Student: What surface of the target does this binder cover?

Tutor: A mostly helical face of a Sel1 repeat family protein, along with its N-terminal loop. All structures and binding effects here are computed, not measured.

Student: The target's sequence is: MDRALLAAHAHGDTEALISYYTLAADHAQSPDEEGFFLTQAYVFALESNHSSIPALQSRLIKSGREQEDTPPRLPFR

The starting binder, a nanobody numbered sequentially along its chain, is: DVQLVESGGGLVQAGGSLRLSCAASGFSISYGLSYWGRQAPGKGREWVSGIDVYGSLKAYASSVKGRFTISRDNAKNTLYLQMNNLKPEDTALYYCAKLDLGPSLKTYWGQGTQVTVSS

Computed backbone of the complex, before any changes:
Amino acid sequence: MDRALLAAHAHGDTEALISYYTLAADHAQSPDEEGFFLTQAYVFALESNHSSIPALQSRLIKSGREQEDTPPRLPFR
Amino acid sequence: DVQLVESGGGLVQAGGSLRLSCAASGFSISYGLSYWGRQAPGKGREWVSGIDVYGSLKAYASSVKGRFTISRDNAKNTLYLQMNNLKPEDTALYYCAKLDLGPSLKTYWGQGTQVTVSS
């Protein structure tokens, strides 16, 4: 399965990247781990203005992890 | 085979510093699925820090924020944790972990490196 993630990164497939990092967050065993993976999915969702943005934001608030810094850094493209 | 090998632990006095390394093999450390954790004696595992694929998102547990810094060397396939201003409550077995997004969503763990902070 790591090959699919590698391919999604290589091709800039933001739809797939949102899916994979959300799946990682769903597997998380603590709020901090969940927040780490969710933030990665959220950054890709913001880059593509994806419909998942409100749901991801709500989950980040519930996990006790918001983006603490300046606006998220978007992938170069 | 997936393998994670931690090093750099030791005995240090409070206020001191240590730098941990996690050498990975069998997978790439660069894709935001690896992180540092720790387990104090008699306690459950605590997530400590992670870094994303671009190195621009560095996340920390609130208990270590401002004192610990994560970094990565992709050429060496190695994760690092710089620990400054260490406190006795930082005493723990420090390990790195990797989530495999295969069908079973298996997490691989290193054996860990012991950090002991004396007062």

Does changing binder Leu33, Tyr54 and Gly55 all to Ile weaken or strengthen its grip?

Tutor: Weakens it, in the prediction. In CDR1, position 33 trades target Leu5 for Phe36 and Phe37. In CDR2, position 54 moves from target Phe44 to His9, while Ile55 reaches Gln40 and Phe44. The binder shifts, losing hydrogen bonds to target Gln40 and Glu33, but no single change can be blamed. The start remains the parent.

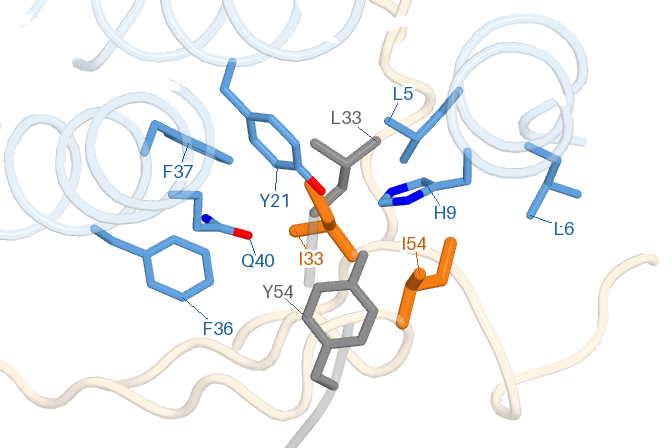
Leu33 to Ile and Tyr54 to Ile near target His9, Tyr21 and Phe37, with old side chains gray, new ones orange and target residues blue. Throughout, dashed lines are the polar contacts of just the one model drawn; the text follows the consensus of the predictions, so the two can differ.

Student: Rate Tyr31 to Asp with Leu101 to Ile as positive, negative or null for affinity.

Tutor: Negative, as modelled. Binder Tyr31 touches target Leu6 and His9 and makes a backbone hydrogen bond to Tyr21. Asp keeps only Leu6 and sits near target Asp2, which probably repels it. In CDR3, Ile101 retains target Tyr20 but loses Met1 and Ala24.

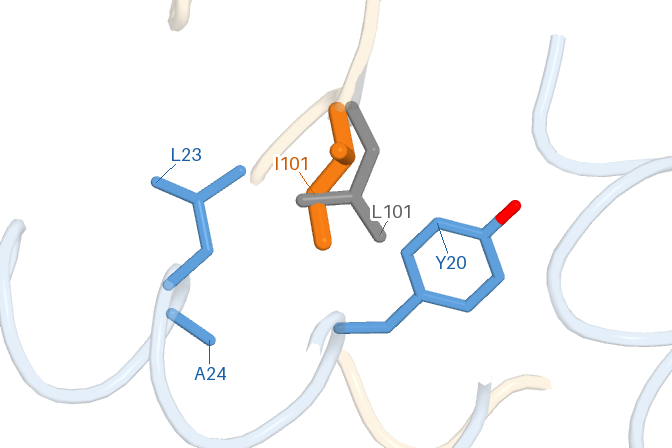
Leu101 to Ile near target Tyr20, Leu23 and Ala24, with the parent laid onto the new pose.

Student: Does binding get worse or better with Ser34 to Leu, Gly55 to Ile and Leu57 to Phe?

Tutor: Better, by prediction, so this variant becomes the parent. Binder Leu57 touches only target Thr39, whereas Phe spans Phe36, Thr39 and Gln40. Ile55 adds packing against target Gln40 and Phe44, and Leu34 has no lasting contact. The binder shifts, and its Asp52 hydrogen-bonds to target Tyr21. Ile55 and that bond also appear in the first variant, so the broad Phe ring is a plausible, unproven source of the gain.

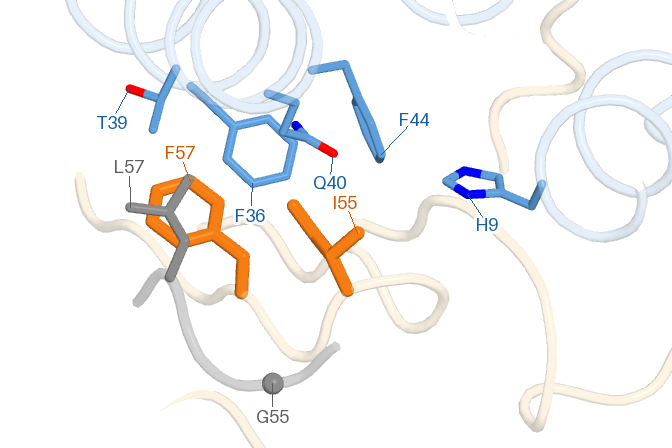
Leu57 to Phe and Gly55 to Ile near target Phe36, Thr39, Gln40 and Phe44.

Student: Would Gly50 to Leu with Leu105 to Gln strengthen the grip?

Tutor: No, the predicted grip weakens greatly, and no reliable pose emerges. Binder Gly50 grazes target Phe36, perhaps leaving no room for Leu. Binder Leu105 lies against target Leu23 and His27, where polar Gln may fit poorly.

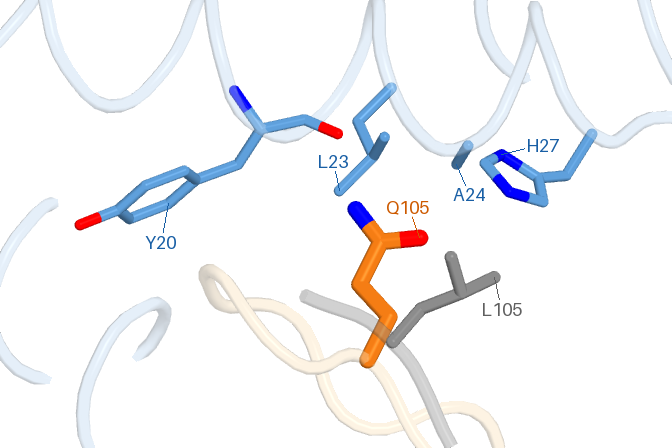
Leu105 to Gln near target Leu23 and His27, with the variant laid onto the parent's pose.

Student: If the parent acquires Gly32 to Tyr and Leu33 to Phe, which way does binding move?

Tutor: Sharply downward, as computed. Gly32 only brushes target Asp2, while Tyr packs there and hydrogen-bonds to its backbone. Phe33 keeps target Tyr21 and Phe37 and exchanges Leu5 for Phe36 and Gln40. These contacts don't explain the drop, though the Phe ring may be too bulky here.

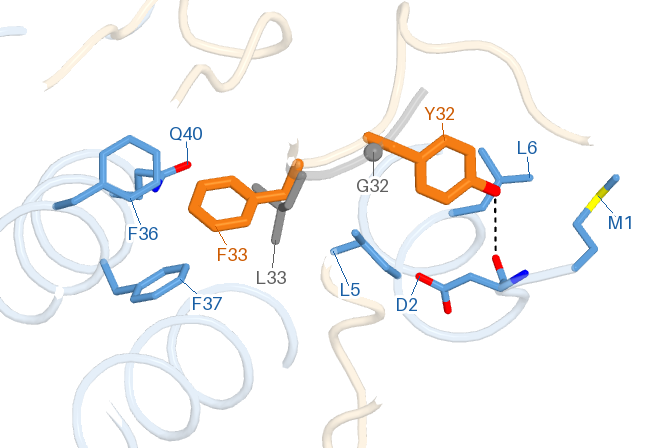
Gly32 to Tyr and Leu33 to Phe near target Asp2, Leu5, Phe36 and Phe37.

Student: Does Leu33 to Gly with Ser104 to Gln weaken or strengthen the hold?

Tutor: It is predicted to weaken it greatly. Gly33 gives up Leu's contacts with target Leu5, Tyr21 and Phe37, probably leaving a hydrophobic gap. Position 104 loses only a glancing touch on target Leu23.

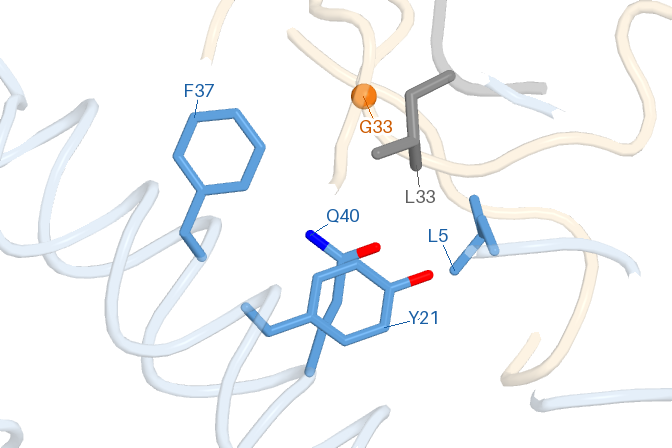
Leu33 to Gly near target Leu5, Tyr21 and Phe37.

Student: How do you rate Leu101 to Phe with Leu105 to Val for affinity?

Tutor: Negative, in the model. Leu101 nestles among target Leu5, Tyr20, Tyr21 and Ala24, with a backbone hydrogen bond to Leu5. Phe reaches target Asp2 but loses that bond and Tyr21, suggesting a poorer fit. The shorter Val105 still touches target Leu23 and His27.

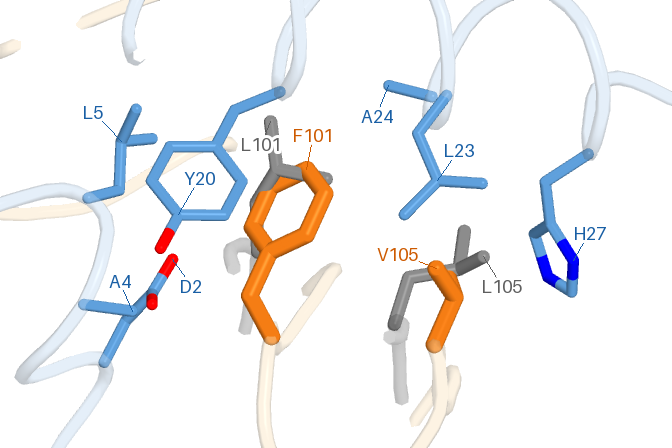
Leu101 to Phe and Leu105 to Val near target Leu5, Tyr20, Leu23 and His27.

Student: Is binding worse or better with Asp52 to Asn and Tyr54 to Ile?

Tutor: Better, as predicted by the model, and both changes carry forward. Asp52 hydrogen-bonds to target Tyr21, while Asn bonds to both Tyr21 and Gln40, plausibly because an amide donates as well as accepts. Ile54 loses Tyr's hydrogen bond to target Asp2 but still covers Leu5, Leu6 and His9, a largely nonpolar patch. Either change could be responsible.

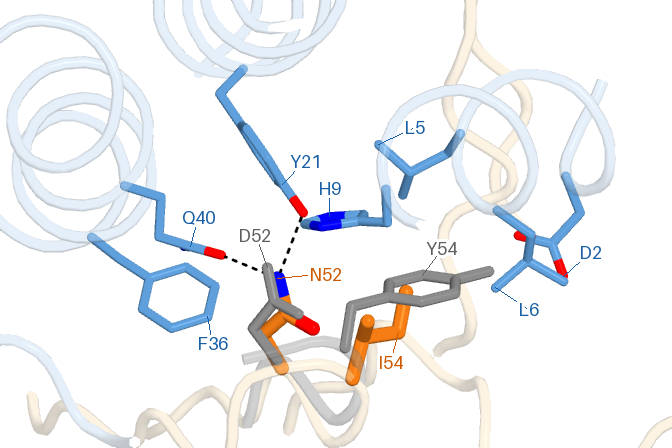
Asp52 to Asn and Tyr54 to Ile near target Leu5, Leu6, His9, Tyr21 and Gln40.

Student: Would Asn52 to Tyr with Ile54 to His tighten the grip?

Tutor: No, the modelled grip is far weaker, and the binder cannot be placed with confidence. Tyr may be too large for Asn's place by target Tyr21 and Gln40, and His is more polar than Ile against the target's leucines.

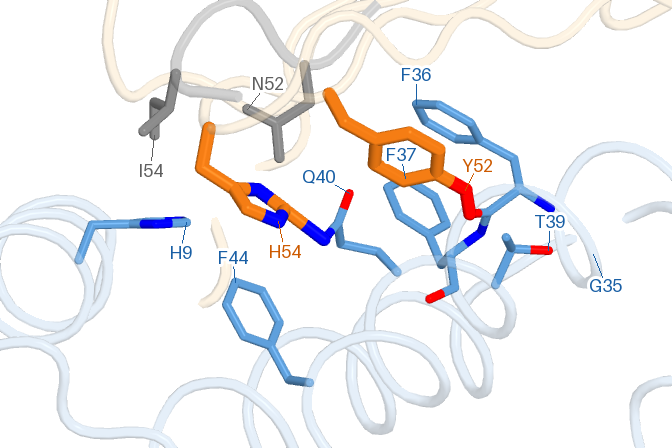
Asn52 to Tyr and Ile54 to His with target His9, Phe36 and Gln40.

Student: Suppose the parent takes Ser28 to Thr, Ile54 to Phe and Pro103 to Asp. Where does binding go?

Tutor: Downward, by prediction. Thr28 just grazes target Met1, and Phe54 keeps Ile's partners. Position 103 leaves target Tyr20 for hydrogen bonds with Asp2, Arg3 and Ala4. Lost ring packing and repulsion from target Asp2 may outweigh those bonds.

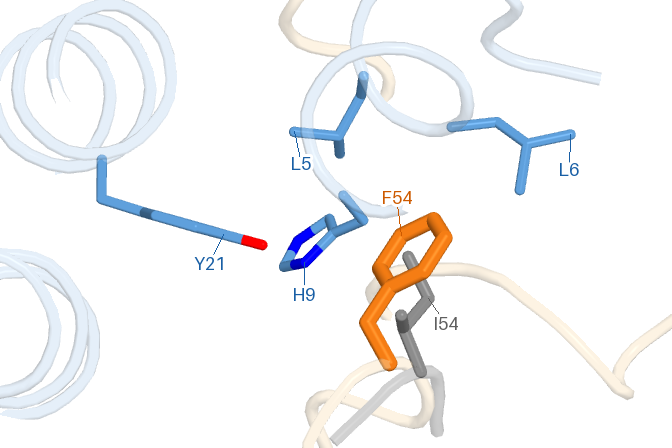
Ile54 to Phe near target Leu5, Leu6 and His9.

Student: Do Ile54 to Leu, Leu101 to Val and Gly102 to Pro weaken or strengthen binding?

Tutor: They weaken it, as computed. Position 54 loses target Leu5. Val101 leaves target Tyr20, Tyr21 and Ala24 for Met1 and Asp2, keeping Leu5. Pro102 packs against target Tyr20, Leu23 and Ala24, more contact than Gly makes, but apparently too little to compensate.

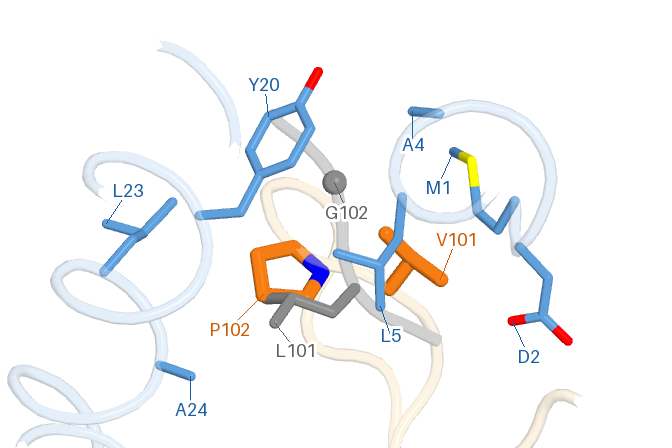
Leu101 to Val and Gly102 to Pro near target Leu5, Tyr20, Leu23 and Ala24.

Student: Are Leu33 to Phe, Gly102 to Tyr and Leu105 to Val positive, negative or null for affinity?

Tutor: Strongly negative, in the prediction. Phe33 trades target Phe36 for Leu5 and Tyr21, Tyr102 reaches target Asp2 and Ala4, and Val105 keeps Leu's partners. Meanwhile binder Leu101 loses target Leu5, and binder Ser62 its hydrogen bond to target Asp32. Both Phe33 variants fall steeply, which suggests crowding, though neither isolates it.

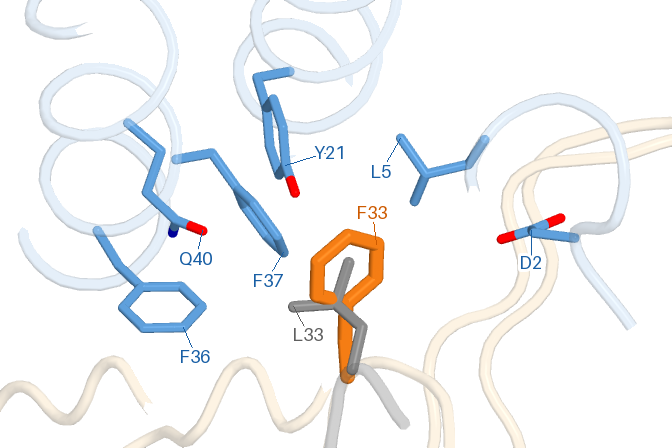
Leu33 to Phe near target Leu5, Tyr21, Phe36 and Phe37.

Student: Does binding get worse or better with Leu101 to Ile, Ser104 to Thr and Leu105 to Val?

Tutor: Worse, as modelled. All three keep the same target partners, so the contacts don't explain it. Each new side chain branches next to the backbone, which might strain CDR3.

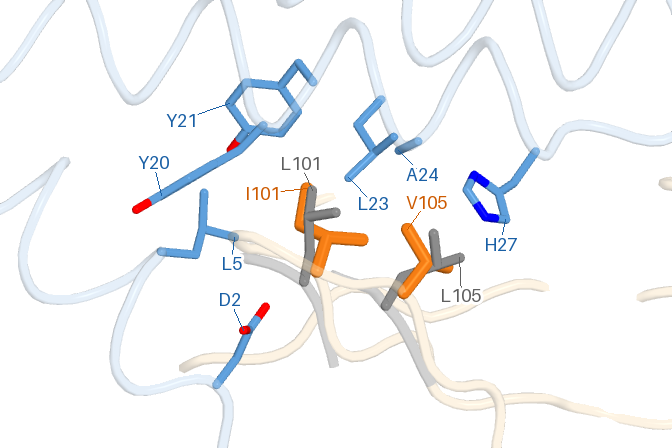
Leu101 to Ile and Leu105 to Val near target Tyr20, Tyr21, Leu23 and His27.

Student: Would Asp100 to Glu, Leu101 to Ile and Pro103 to Asp strengthen the hold?

Tutor: No, they are expected to weaken it. Position 100 loses target Asp2, position 101 loses target Leu5, and position 103 leaves target Tyr20, merely brushing Leu23. The lost packing seems to outweigh any relief from separating two acids.

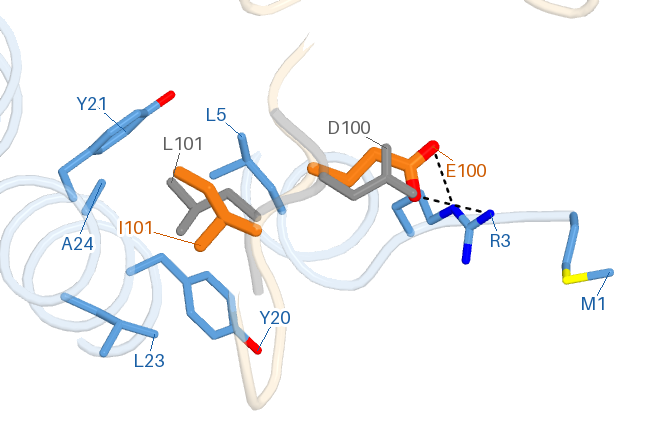
Asp100 to Glu and Leu101 to Ile near target Leu5, Tyr20 and Tyr21.

Student: If the parent acquires Asn52 to Leu and Ile55 to Met, which way does binding move?

Tutor: Far downward in the prediction, with no trustworthy pose. Leu is about Asn's size but cannot make its hydrogen bonds to target Tyr21 and Gln40. That suggests polarity matters, although replacing Ile55, which rests on target Gln40, may contribute.

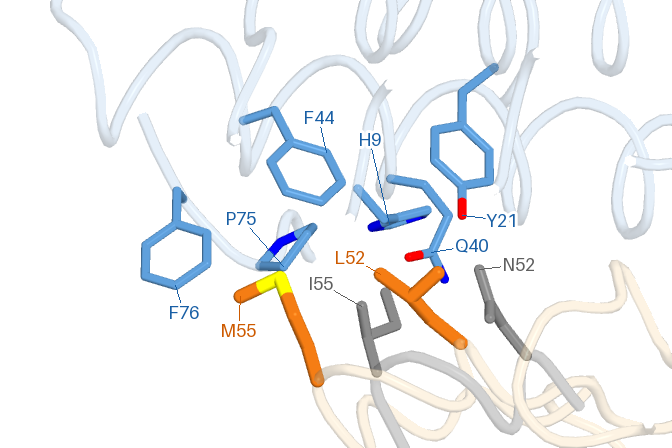
Asn52 to Leu and Ile55 to Met with target Tyr21, Gln40 and Phe44.

Student: Does Gly32 to Phe with Leu33 to Ile weaken or strengthen the grip?

Tutor: Strengthens it, as computed, making this the parent. Gly32 has no lasting contact, whereas Phe lies against target Asp2, and binder Asp100 stops packing on that acid. Ile33 keeps target Phe36 and Phe37 and adds Leu5, while binder Tyr31 gains target Arg3. Fuller packing probably helps. Ile33 also appears in the first, weaker variant, so any benefit may depend on its surroundings.

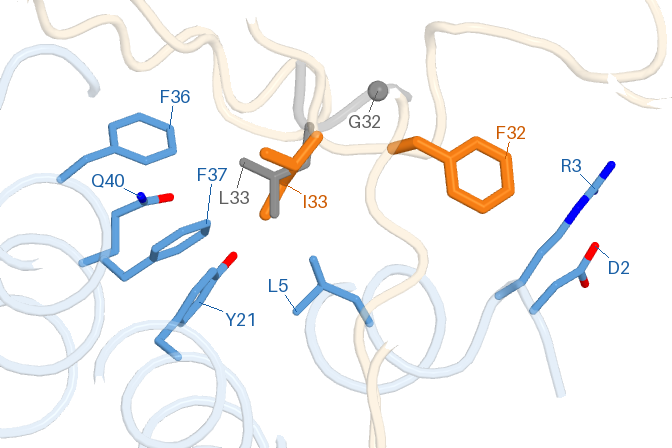
Gly32 to Phe and Leu33 to Ile near target Asp2, Leu5, Phe36 and Phe37.

Student: Which design is best overall?

Tutor: That variant, which is confidently modelled and predicted to bind far better than the start. It carries Phe32, Ile33, Leu34, Asn52, Ile54, Ile55 and Phe57: DVQLVESGGGLVQAGGSLRLSCAASGFSISYFILYWGRQAPGKGREWVSGINVIISFKAYASSVKGRFTISRDNAKNTLYLQMNNLKPEDTALYYCAKLDLGPSLKTYWGQGTQVTVSS

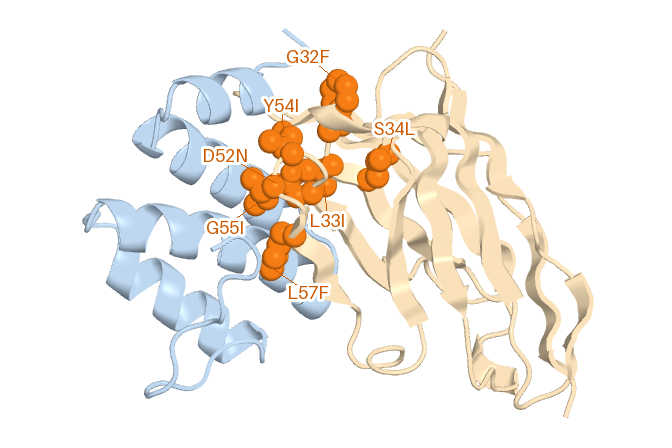
The final complex, with the target pale blue, the binder pale orange and side chains that differ from the start as orange spheres.

Student: What does this target want from a binder?

Tutor: The predictions favor fitted hydrophobic packing around a polar anchor, binder Asn52, which hydrogen-bonds to target Tyr21 and Gln40. They favor medium aliphatic side chains at binder 33, against target Leu5, Phe36 and Phe37, and at binder 54, against target Leu5, Leu6 and His9. Aromatic rings suit binder 31 and 32, by the target's N-terminus, and binder 57, over target Phe36, Thr39 and Gln40.

In CDR3 they favor keeping Leu101, Pro103 and Leu105 along the target helix from Tyr20 to His27. Framework Trp47, never varied, covers target Asp32, Glu33 and Phe36.

They disfavor Gly or Phe at binder 33, Leu or Tyr at 52, new acids near target Asp2, and replacements for Leu101 or Leu105. Since the changes come in groups, each of these preferences is an inference.